# Designing an antibody Fv against a DUF7683 protein

The target is a DUF7683 domain-containing protein from Nocardiaceae.

Target sequence: MNHMWYLEAFDRESALQVRDYAMPGLNTATLKKLLNLGDTVEIGGVKYPLEAGGYDIPPETLPSFAEYIDETFKLDDSQDYQVGFYDE

Starting VH and VL, each numbered sequentially: VH: QVQLVESGGGSVQPGRSLRLSCEASGFTFIIYSMHWVRQPPGKGLEWVSSINFPGSKIAYADSVKGRFTISRDNARNSLYLQMNSLRLEDTAFYYCAKGRGSRFVLGSGNSYWGQGTLVTVSS VL: QSVLTQPPSASGTPGQRVTISCSGSSSNIGASFVYWYQQLPGTAPKLLIYRDNRRASGVPDRFSGSRSGTSASLAISGLRSEDEADYYCAAWDSSLGIRYVFGTGTKVTVL

Here is the predicted structure of the unmutated complex.
């Protein structure tokens, strides 16, 4: 059972996901550090594991995430980027 | 083992209401989007509704919008479909399905399906 | 409602290759990922292919998917009797708001 963080690319106009990139070397502790997150995500007054959330990647932080992608990655100015945690 | 068990189906007259439930086990419910898909007997699949975790984003097929309400109880690992103003064309097996992650709007497909519950709408 | 178009049937003998087309538009297949589901007789659908060409867990490598332009294709090589099922493509669509759309379905018969 493989779970990992993905860098997710969305078309800005349609909001549809157009691509994702596996980041097998990125763990939740590193994600927390890169995005300056707490230990949990709070939703409606309840705390959940960080894996329950999806997080916007600020443009200035994106190069740090690109280091974890083990394939060719090309930044596209028409897209927005997030990280999400998924089953394979 | 991932399990999704639908219940609440039955036979009703047009204009009446039914509430479907889906009880989930064998996975961490609170990190997955959940979905309803229906299939009229002998026909194809039709998406009905999706809800993200935690429940802040919801989408409906045009054919059910305004009549059906999807909801989830994250403490009970349960998904619901409230079906009001039922029509003949709502007759179908209704499947509960699990997404691959917490969001659905972003191209996530359904990774696992329950066995379905039959809703029959007839006069 | 908008749907993705598939041939209603396809057939082959054991060992043959069968392909199933899925025709969509720029607002669905042309913009985002395609998924494939297998529905064996009398059972619920199961995920077969995700993100255009990735096999779900436990799916044999004789199943493959591809996407080009506004169309997608599922290929079954080395056809076996247990592959007799209905197959559905699916994609998210943005043309009238965000919706998940299924293909019309293809019944595969093993002769």
């Amino acid at each position: 059972m493989n779970h990992m963080w993905y860098l997710e690319a969305f078309d800005r106009e349609s909001a549809l996901q157009v691509r994702d990139y596996a980041m097998p070397g990125l763990n939740t502790a590193t994600l927390k550090k890169l995005l300056n997150l707490g230990d949990t995500v709070e939703i409606g007054g309840v705390k959940y594991p960080l894996e329950a959330g999806g997080y916007d990647i600020p443009p200035e932080t994106l190069p740090s995430f690109a280091e974890y992608i083990d394939e060719t990655f090309k930044l596209d100015d028409s897209q927005d980027y997030q990280v999400g945690f998924y089953d394979e | 083992q991932v399990q999704l068990v639908e219940s609440g189906g039955g036979s009703v007259q047009p204009g009446r209401s039914l509430r479907l439930s889906c009880e989930a086990s064998g996975f961490t419910f609170i990190i997955y989007s959940m979905h309803w898909v229906r299939q009229p007997p002998g026909k194809g699949l039709e998406w009905v509704s999706s809800i993200n975790f935690p429940g802040s984003k919801i989408a409906y097929a045009d054919s059910v919008k305004g009549r059906f309400t999807i909801s989830r109880d994250n403490a009970r690992n349960s998904l619901y479909l409230q079906m009001n103003s039922l029509r003949l064309e709502d007759t179908a097996f209704y499947y509960c399905a699990k997404g691959r992650g917490s969001r659905f709007v972003l191209g996530s497909g359904n990774s696992y399906w329950g066995q379905g519950t039959l809703v029959t709408v007839s006069s | 409602q908008s749907v993705l178009t598939q041939p209603p049937s396809a057939s082959g003998t054991p060992g043959q290759r069968v392909t199933i087309s899925c025709s969509g538009s720029s607002s669905n297949i042309g913009a985002s990922f395609v998924y494939w589901y297998q529905q064996l007789p009398g059972t619920a659908p199961k995920l077969l292919i995700y993100r255009d060409n990735r096999r779900a867990s436990g799916v044999p490598d004789r199943f493959s998917g591809s996407r080009s332009g506004t169309s997608a294709s599922l290929a079954i090589s080395g056809l076996r009797s247990e592959d007799e099922a209905d197959y559905y493509c699916a994609a998210w669509d943005s043309s009238l708001g965000i919706r998940y759309v299924f293909g019309t379905g293809t019944k595969v018969t093993v002769l």

All structures and binding changes here are computer predictions, not laboratory measurements.

## CDR-H3 and its surroundings

Trial 1 makes VH R103→L/L106→R in the starting design, the first incumbent. In CDR-H3, R103 forms a salt bridge with target E8 and hydrogen bonds to Q82 and Y86, while L106 rests on target F10. With this swap, predicted association deteriorates. No reliable pose emerges, so the cause cannot be read from contacts.

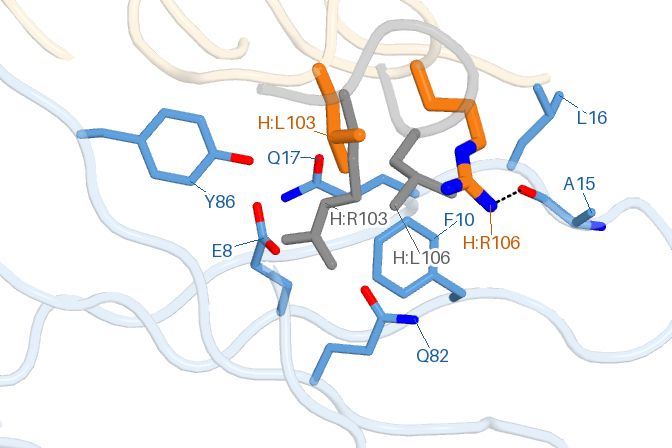
VH R103→L/L106→R near target E8, F10, Q82 and Y86, with old side chains gray, new ones orange and target residues blue. In every panel, a dashed line is a polar contact in that particular model; the discussion ignores those that don't recur across predictions.

Trial 2 makes VH P54→D/R103→G, replacing that same arginine and a CDR-H2 proline lying against target I43. Carrying these mutations, the binder is about unchanged in predicted binding, and the incumbent stays. The pose shifts: D54 meets target Y48, G103 has no lasting contact, and VH I30 and I31 reach target P49. These new contacts may offset the arginine's loss.

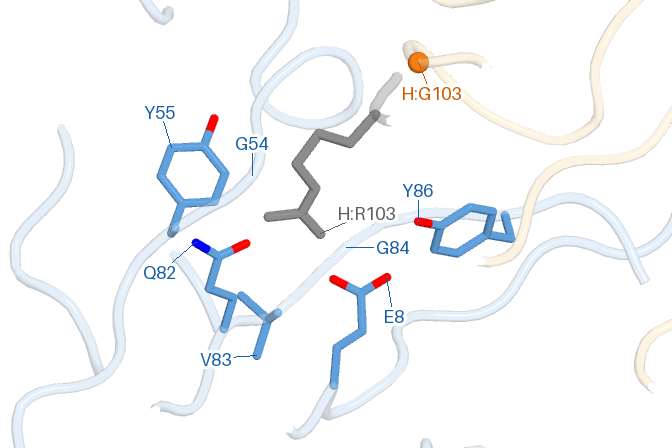
VH R103→G near target E8, Q82 and Y86.

Trial 3 makes VL S27→Y/Y50→H. S27, in CDR-L1, grazes target L16, and the framework residue Y50 packs and hydrogen bonds with target E88. The pair appears inconsequential for predicted binding and is not kept. Y27 and H50 only brush those same partners, suggesting that the bond to E88 matters little.

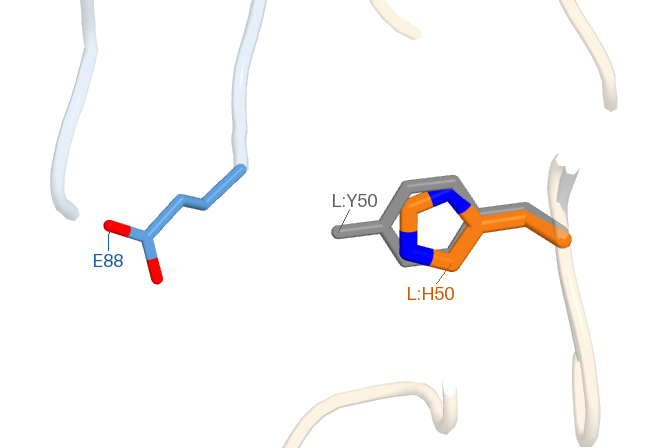
VL Y50→H beside target E88.

## The CDR1 loops and the CDR-H3 tip

Trial 4 combines VH I31→L/VL F33→Y, one in each CDR1. I31 touches target A52, and F33 lies along target Q17, V18 and R19. With these mutations, modelled association improves, giving a new incumbent. L31 covers target E51 as well as A52, while Y33 hydrogen bonds to the side chain and backbone of target D20. A hydroxyl plausibly suits this polar stretch, though the credit cannot be divided.

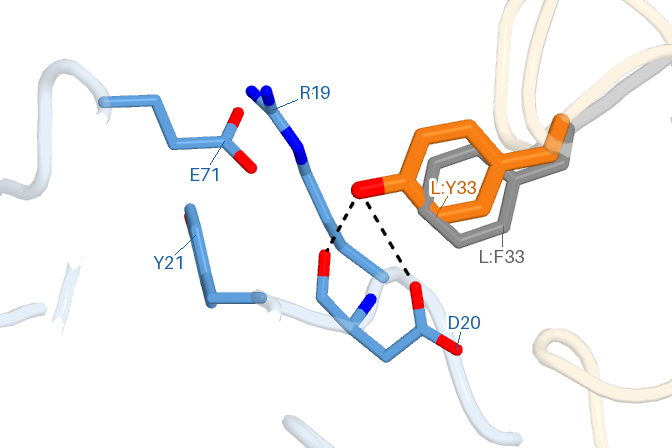
VL F33→Y near target R19 and D20, with the old binder overlaid on the new pose.

Trial 5 makes VH F104→N/L106→Q in CDR-H3. F104 has no stable partner, while L106 now lies against target Q17 and V18, its backbone bonding to Q17. The binder is improved in predicted binding and becomes the incumbent. N104 packs on target F10 and hydrogen bonds to Q82, and Q106 bonds to the backbone of target A15 and Q17. VH R103 loses its salt bridge to target E8. Amides can both donate and accept hydrogen bonds, which probably suits this surface better than greasy side chains do.

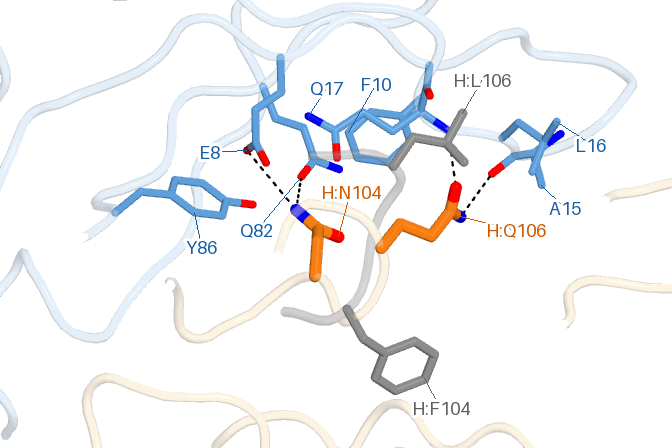
VH F104→N/L106→Q near target F10, A15, Q17 and Q82, with the old binder overlaid on the new pose.

## The CDR-H3 return and the light-chain loops

Trial 6 makes VH G107→D/Y112→F, further along CDR-H3. The G107 backbone hydrogen bonds to target Q17, and Y112 touches target M1. The pair is predicted to be strongly unfavorable to binding and is dropped. F112 leaves M1, while D107 meets target Y86 and sits close to the acidic target E8. Charge repulsion is a likely cause, perhaps with the loss of glycine's flexibility.

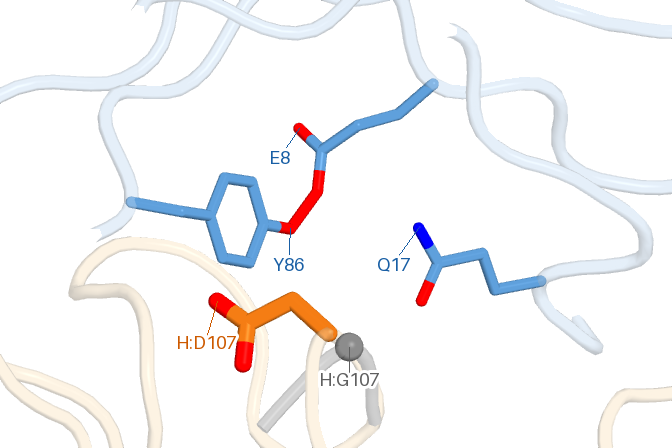
VH G107→D near target E8, Q17 and Y86.

Trial 7 makes VL S57→F/S94→D. S57, in CDR-L2, has no regular contact, and S94, in CDR-L3, sits against target S14 and L16. With these mutations, predicted association deteriorates, so the incumbent stands. F57 finds no partner and D94 keeps the serine's, while VL I98 loses target A15. A charge beside leucine may be costly, but the contacts offer no clear explanation.

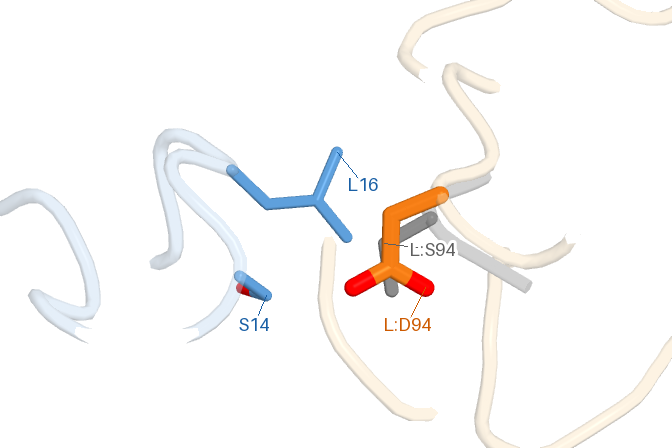
VL S94→D beside target S14 and L16.

Trial 8 makes only VH Y112→L, replacing the tyrosine that touches target M1. Carrying it, the binder is improved in computed binding and takes over as incumbent. L112 has no consistent target contact, but VH Y32 regains a hydrogen bond to target D87, VH R103 regains one to target Q82, and VH Q106 reaches target F10. The benefit is probably indirect, through how the loop settles. The M1 contact looks dispensable, which strengthens the suspicion of D107 in trial 6.

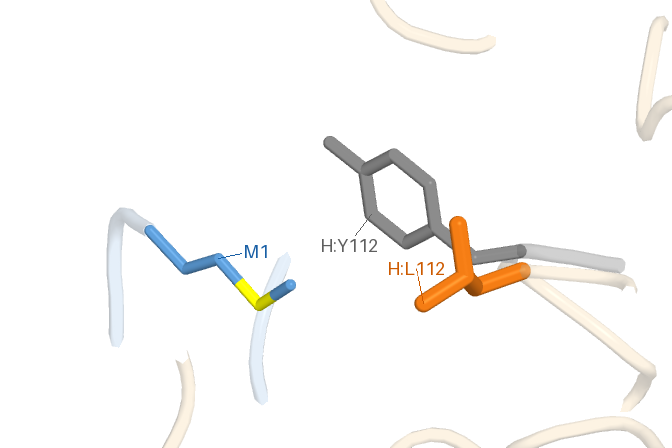
VH Y112→L near target M1.

## The patch around A52 and the acidic residues

Trial 9 combines VH F53→R/VL W92→Q. F53, in CDR-H2, nestles against target I43, Y48 and A52, whereas W92, in CDR-L3, only skims target L16. This pair is strongly unfavorable to predicted binding and is discarded. R53 bonds to the backbone of target A52 and G53, and Q92 to that of target Q17. However, the pose shifts, position 53 leaves target I43 and Y48, and VH R100 loses its bonds to target D87. New hydrogen bonds apparently cannot replace an aromatic ring on this hydrophobic patch.

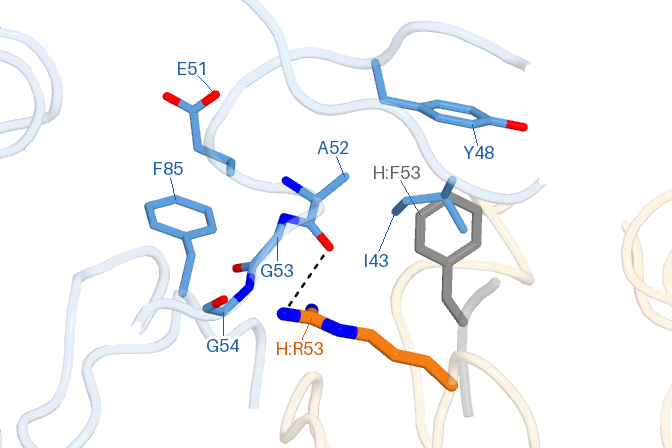
VH F53→R near target I43, Y48, A52 and G53.

Trial 10 makes VL Y50→Q/R51→M. Y50 now only grazes target E88, while R51, in CDR-L2, forms a salt bridge with target D20 and bonds to its backbone. With these mutations, modelled association deteriorates, and the incumbent remains. Q50 bonds to the E88 backbone, but M51 merely rests against D20. Since position 50 tolerated a change in trial 3, the lost charge pair is the likelier cause.

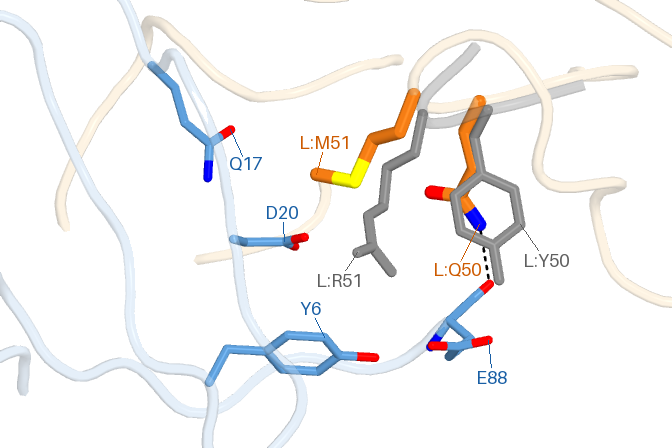
VL Y50→Q/R51→M near target D20 and E88.

Trial 11 combines VH R100→F/VL S94→T. R100, in CDR-H3, packs on target Y86 and bonds to the D87 backbone, partly through its own backbone; S94 touches target S14 and L16. The binder is greatly impaired in predicted binding and is set aside. In a shifted pose, F100 lies against target E88 and T94 loses contact. The arginine may hold the loop in register with the target strand, though either mutation could contribute.

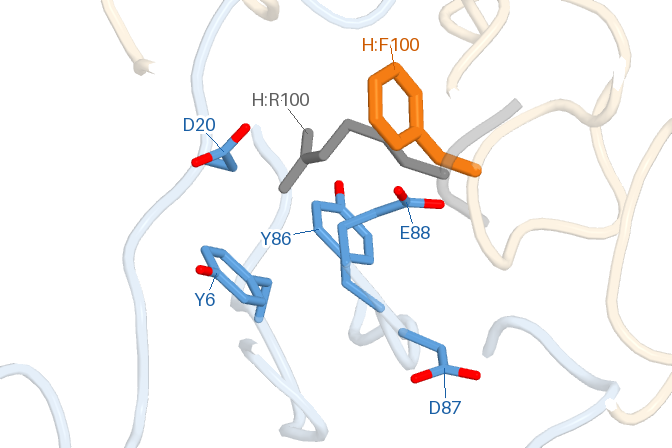
VH R100→F near target Y86, D87 and E88.

Trial 12 makes VH Y32→R/F53→V. Y32, in CDR-H1, hydrogen bonds to target H3 and D87, and F53 covers target I43, Y48 and A52. The pair is predicted to be highly unfavorable to binding and is not kept. R32 forms a salt bridge with D87 but gives up the histidine, and V53 no longer engages the target. Valine is probably too short, so position 53 seems to need reach as well as hydrophobicity.

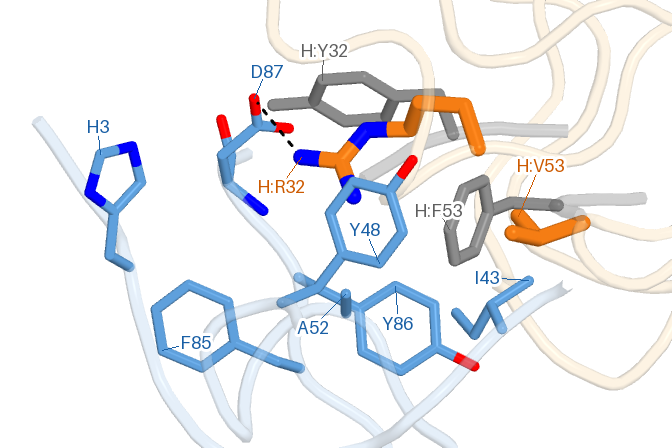
VH Y32→R/F53→V near target H3, I43, Y48, A52 and D87.

## The A15 loop and the interface margins

Trial 13 makes VH Q106→L, restoring the starting residue. Q106 lies on target F10 and bonds to the backbone of target A15. With this reversion, predicted association deteriorates sharply, so glutamine stays. L106 holds no lasting contact, and VH R103 loses a salt bridge to target D56. This lone mutation isolates the value of Q106, probably because its amide makes a bond that leucine cannot.

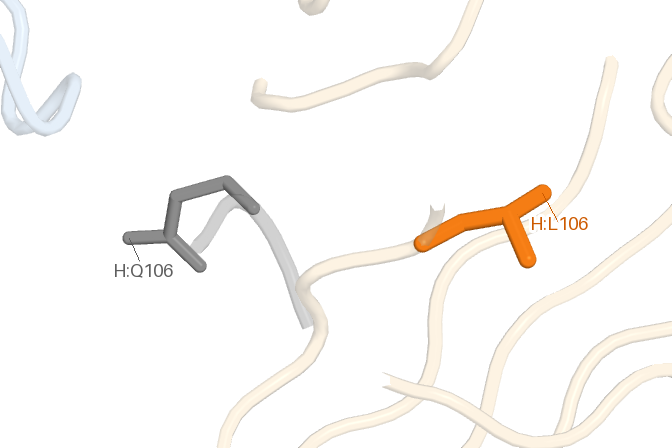
VH Q106→L, with the old binder overlaid on the new pose and no target residue near enough to draw.

Trial 14 combines VH S33→D/VL Y100→L, in CDR-H1 and CDR-L3. Neither original residue touches the target consistently. The binder is severely impaired in computed binding, and the incumbent stays. The replacements also lack target partners, although VH Q106 moves from target F10 toward L16 and Q17. Direct contacts do not explain the loss; these positions may support loop shape.

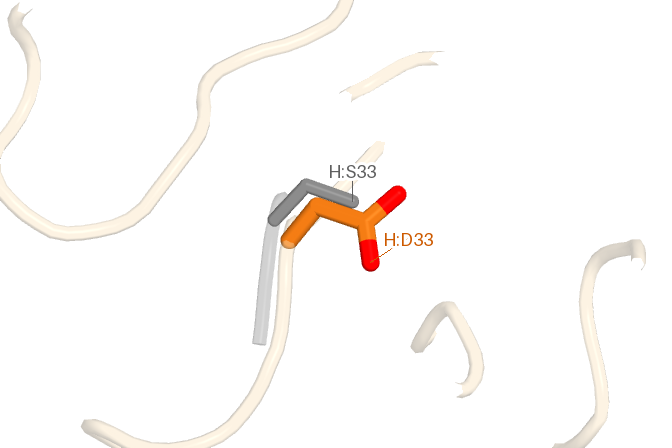
VH S33→D, with no target residue near enough to draw.

Trial 15 combines VH L31→F/VL D93→E. L31 covers target E51 and A52, and D93, in CDR-L3, brushes target L16. The pair is unfavorable to predicted binding and is dropped. F31 additionally reaches target F85 and E93 still only brushes L16, but VH R103 loses its bond to target Q82 and VL S32 its bond to the target Q17 backbone. The larger ring may disturb the fit elsewhere.

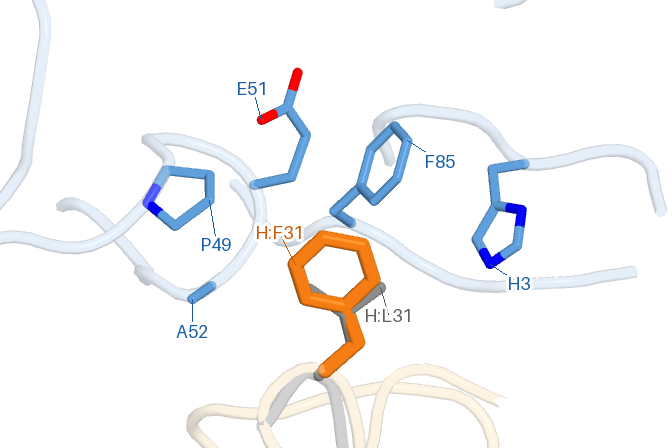
VH L31→F near target E51, A52 and F85.

## The assembled interface

The best design comes from trial 8 and carries VH I31→L/F104→N/L106→Q/Y112→L with VL F33→Y. Its interface is modelled confidently, and its predicted binding is far better than that of the start.

Final sequences: VH: QVQLVESGGGSVQPGRSLRLSCEASGFTFILYSMHWVRQPPGKGLEWVSSINFPGSKIAYADSVKGRFTISRDNARNSLYLQMNSLRLEDTAFYYCAKGRGSRNVQGSGNSLWGQGTLVTVSS VL: QSVLTQPPSASGTPGQRVTISCSGSSSNIGASYVYWYQQLPGTAPKLLIYRDNRRASGVPDRFSGSRSGTSASLAISGLRSEDEADYYCAAWDSSLGIRYVFGTGTKVTVL

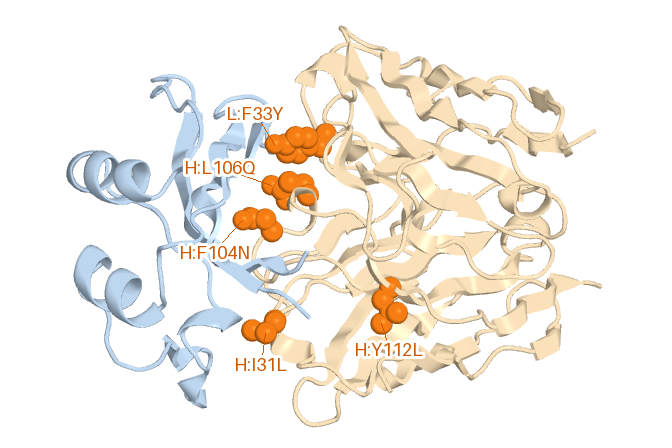
The final complex, with the target pale blue, the binder pale orange and side chains that differ from the start as orange spheres.

The predictions favor an aromatic ring at VH 53 over target I43, Y48 and A52, with leucine at VH 31 alongside. Target D87 is held by VH Y32, K98 and R100, and target D20 by an arginine at VL 51 and a tyrosine at VL 33. In CDR-H3 they favor amides at VH 104 and 106, facing target F10, Q82 and the A15 backbone, and leucine over tyrosine at VH 112. Small VL S32 and S94 side chains sit against target L16.

They disfavor leucine at VH 106 and, less certainly because these mutations come in pairs, an acid near target E8, a short or charged residue at VH 53, and removal of the arginines at VH 100 and VL 51. Even positions without target contact, such as VH S33 and VL Y100, call for caution.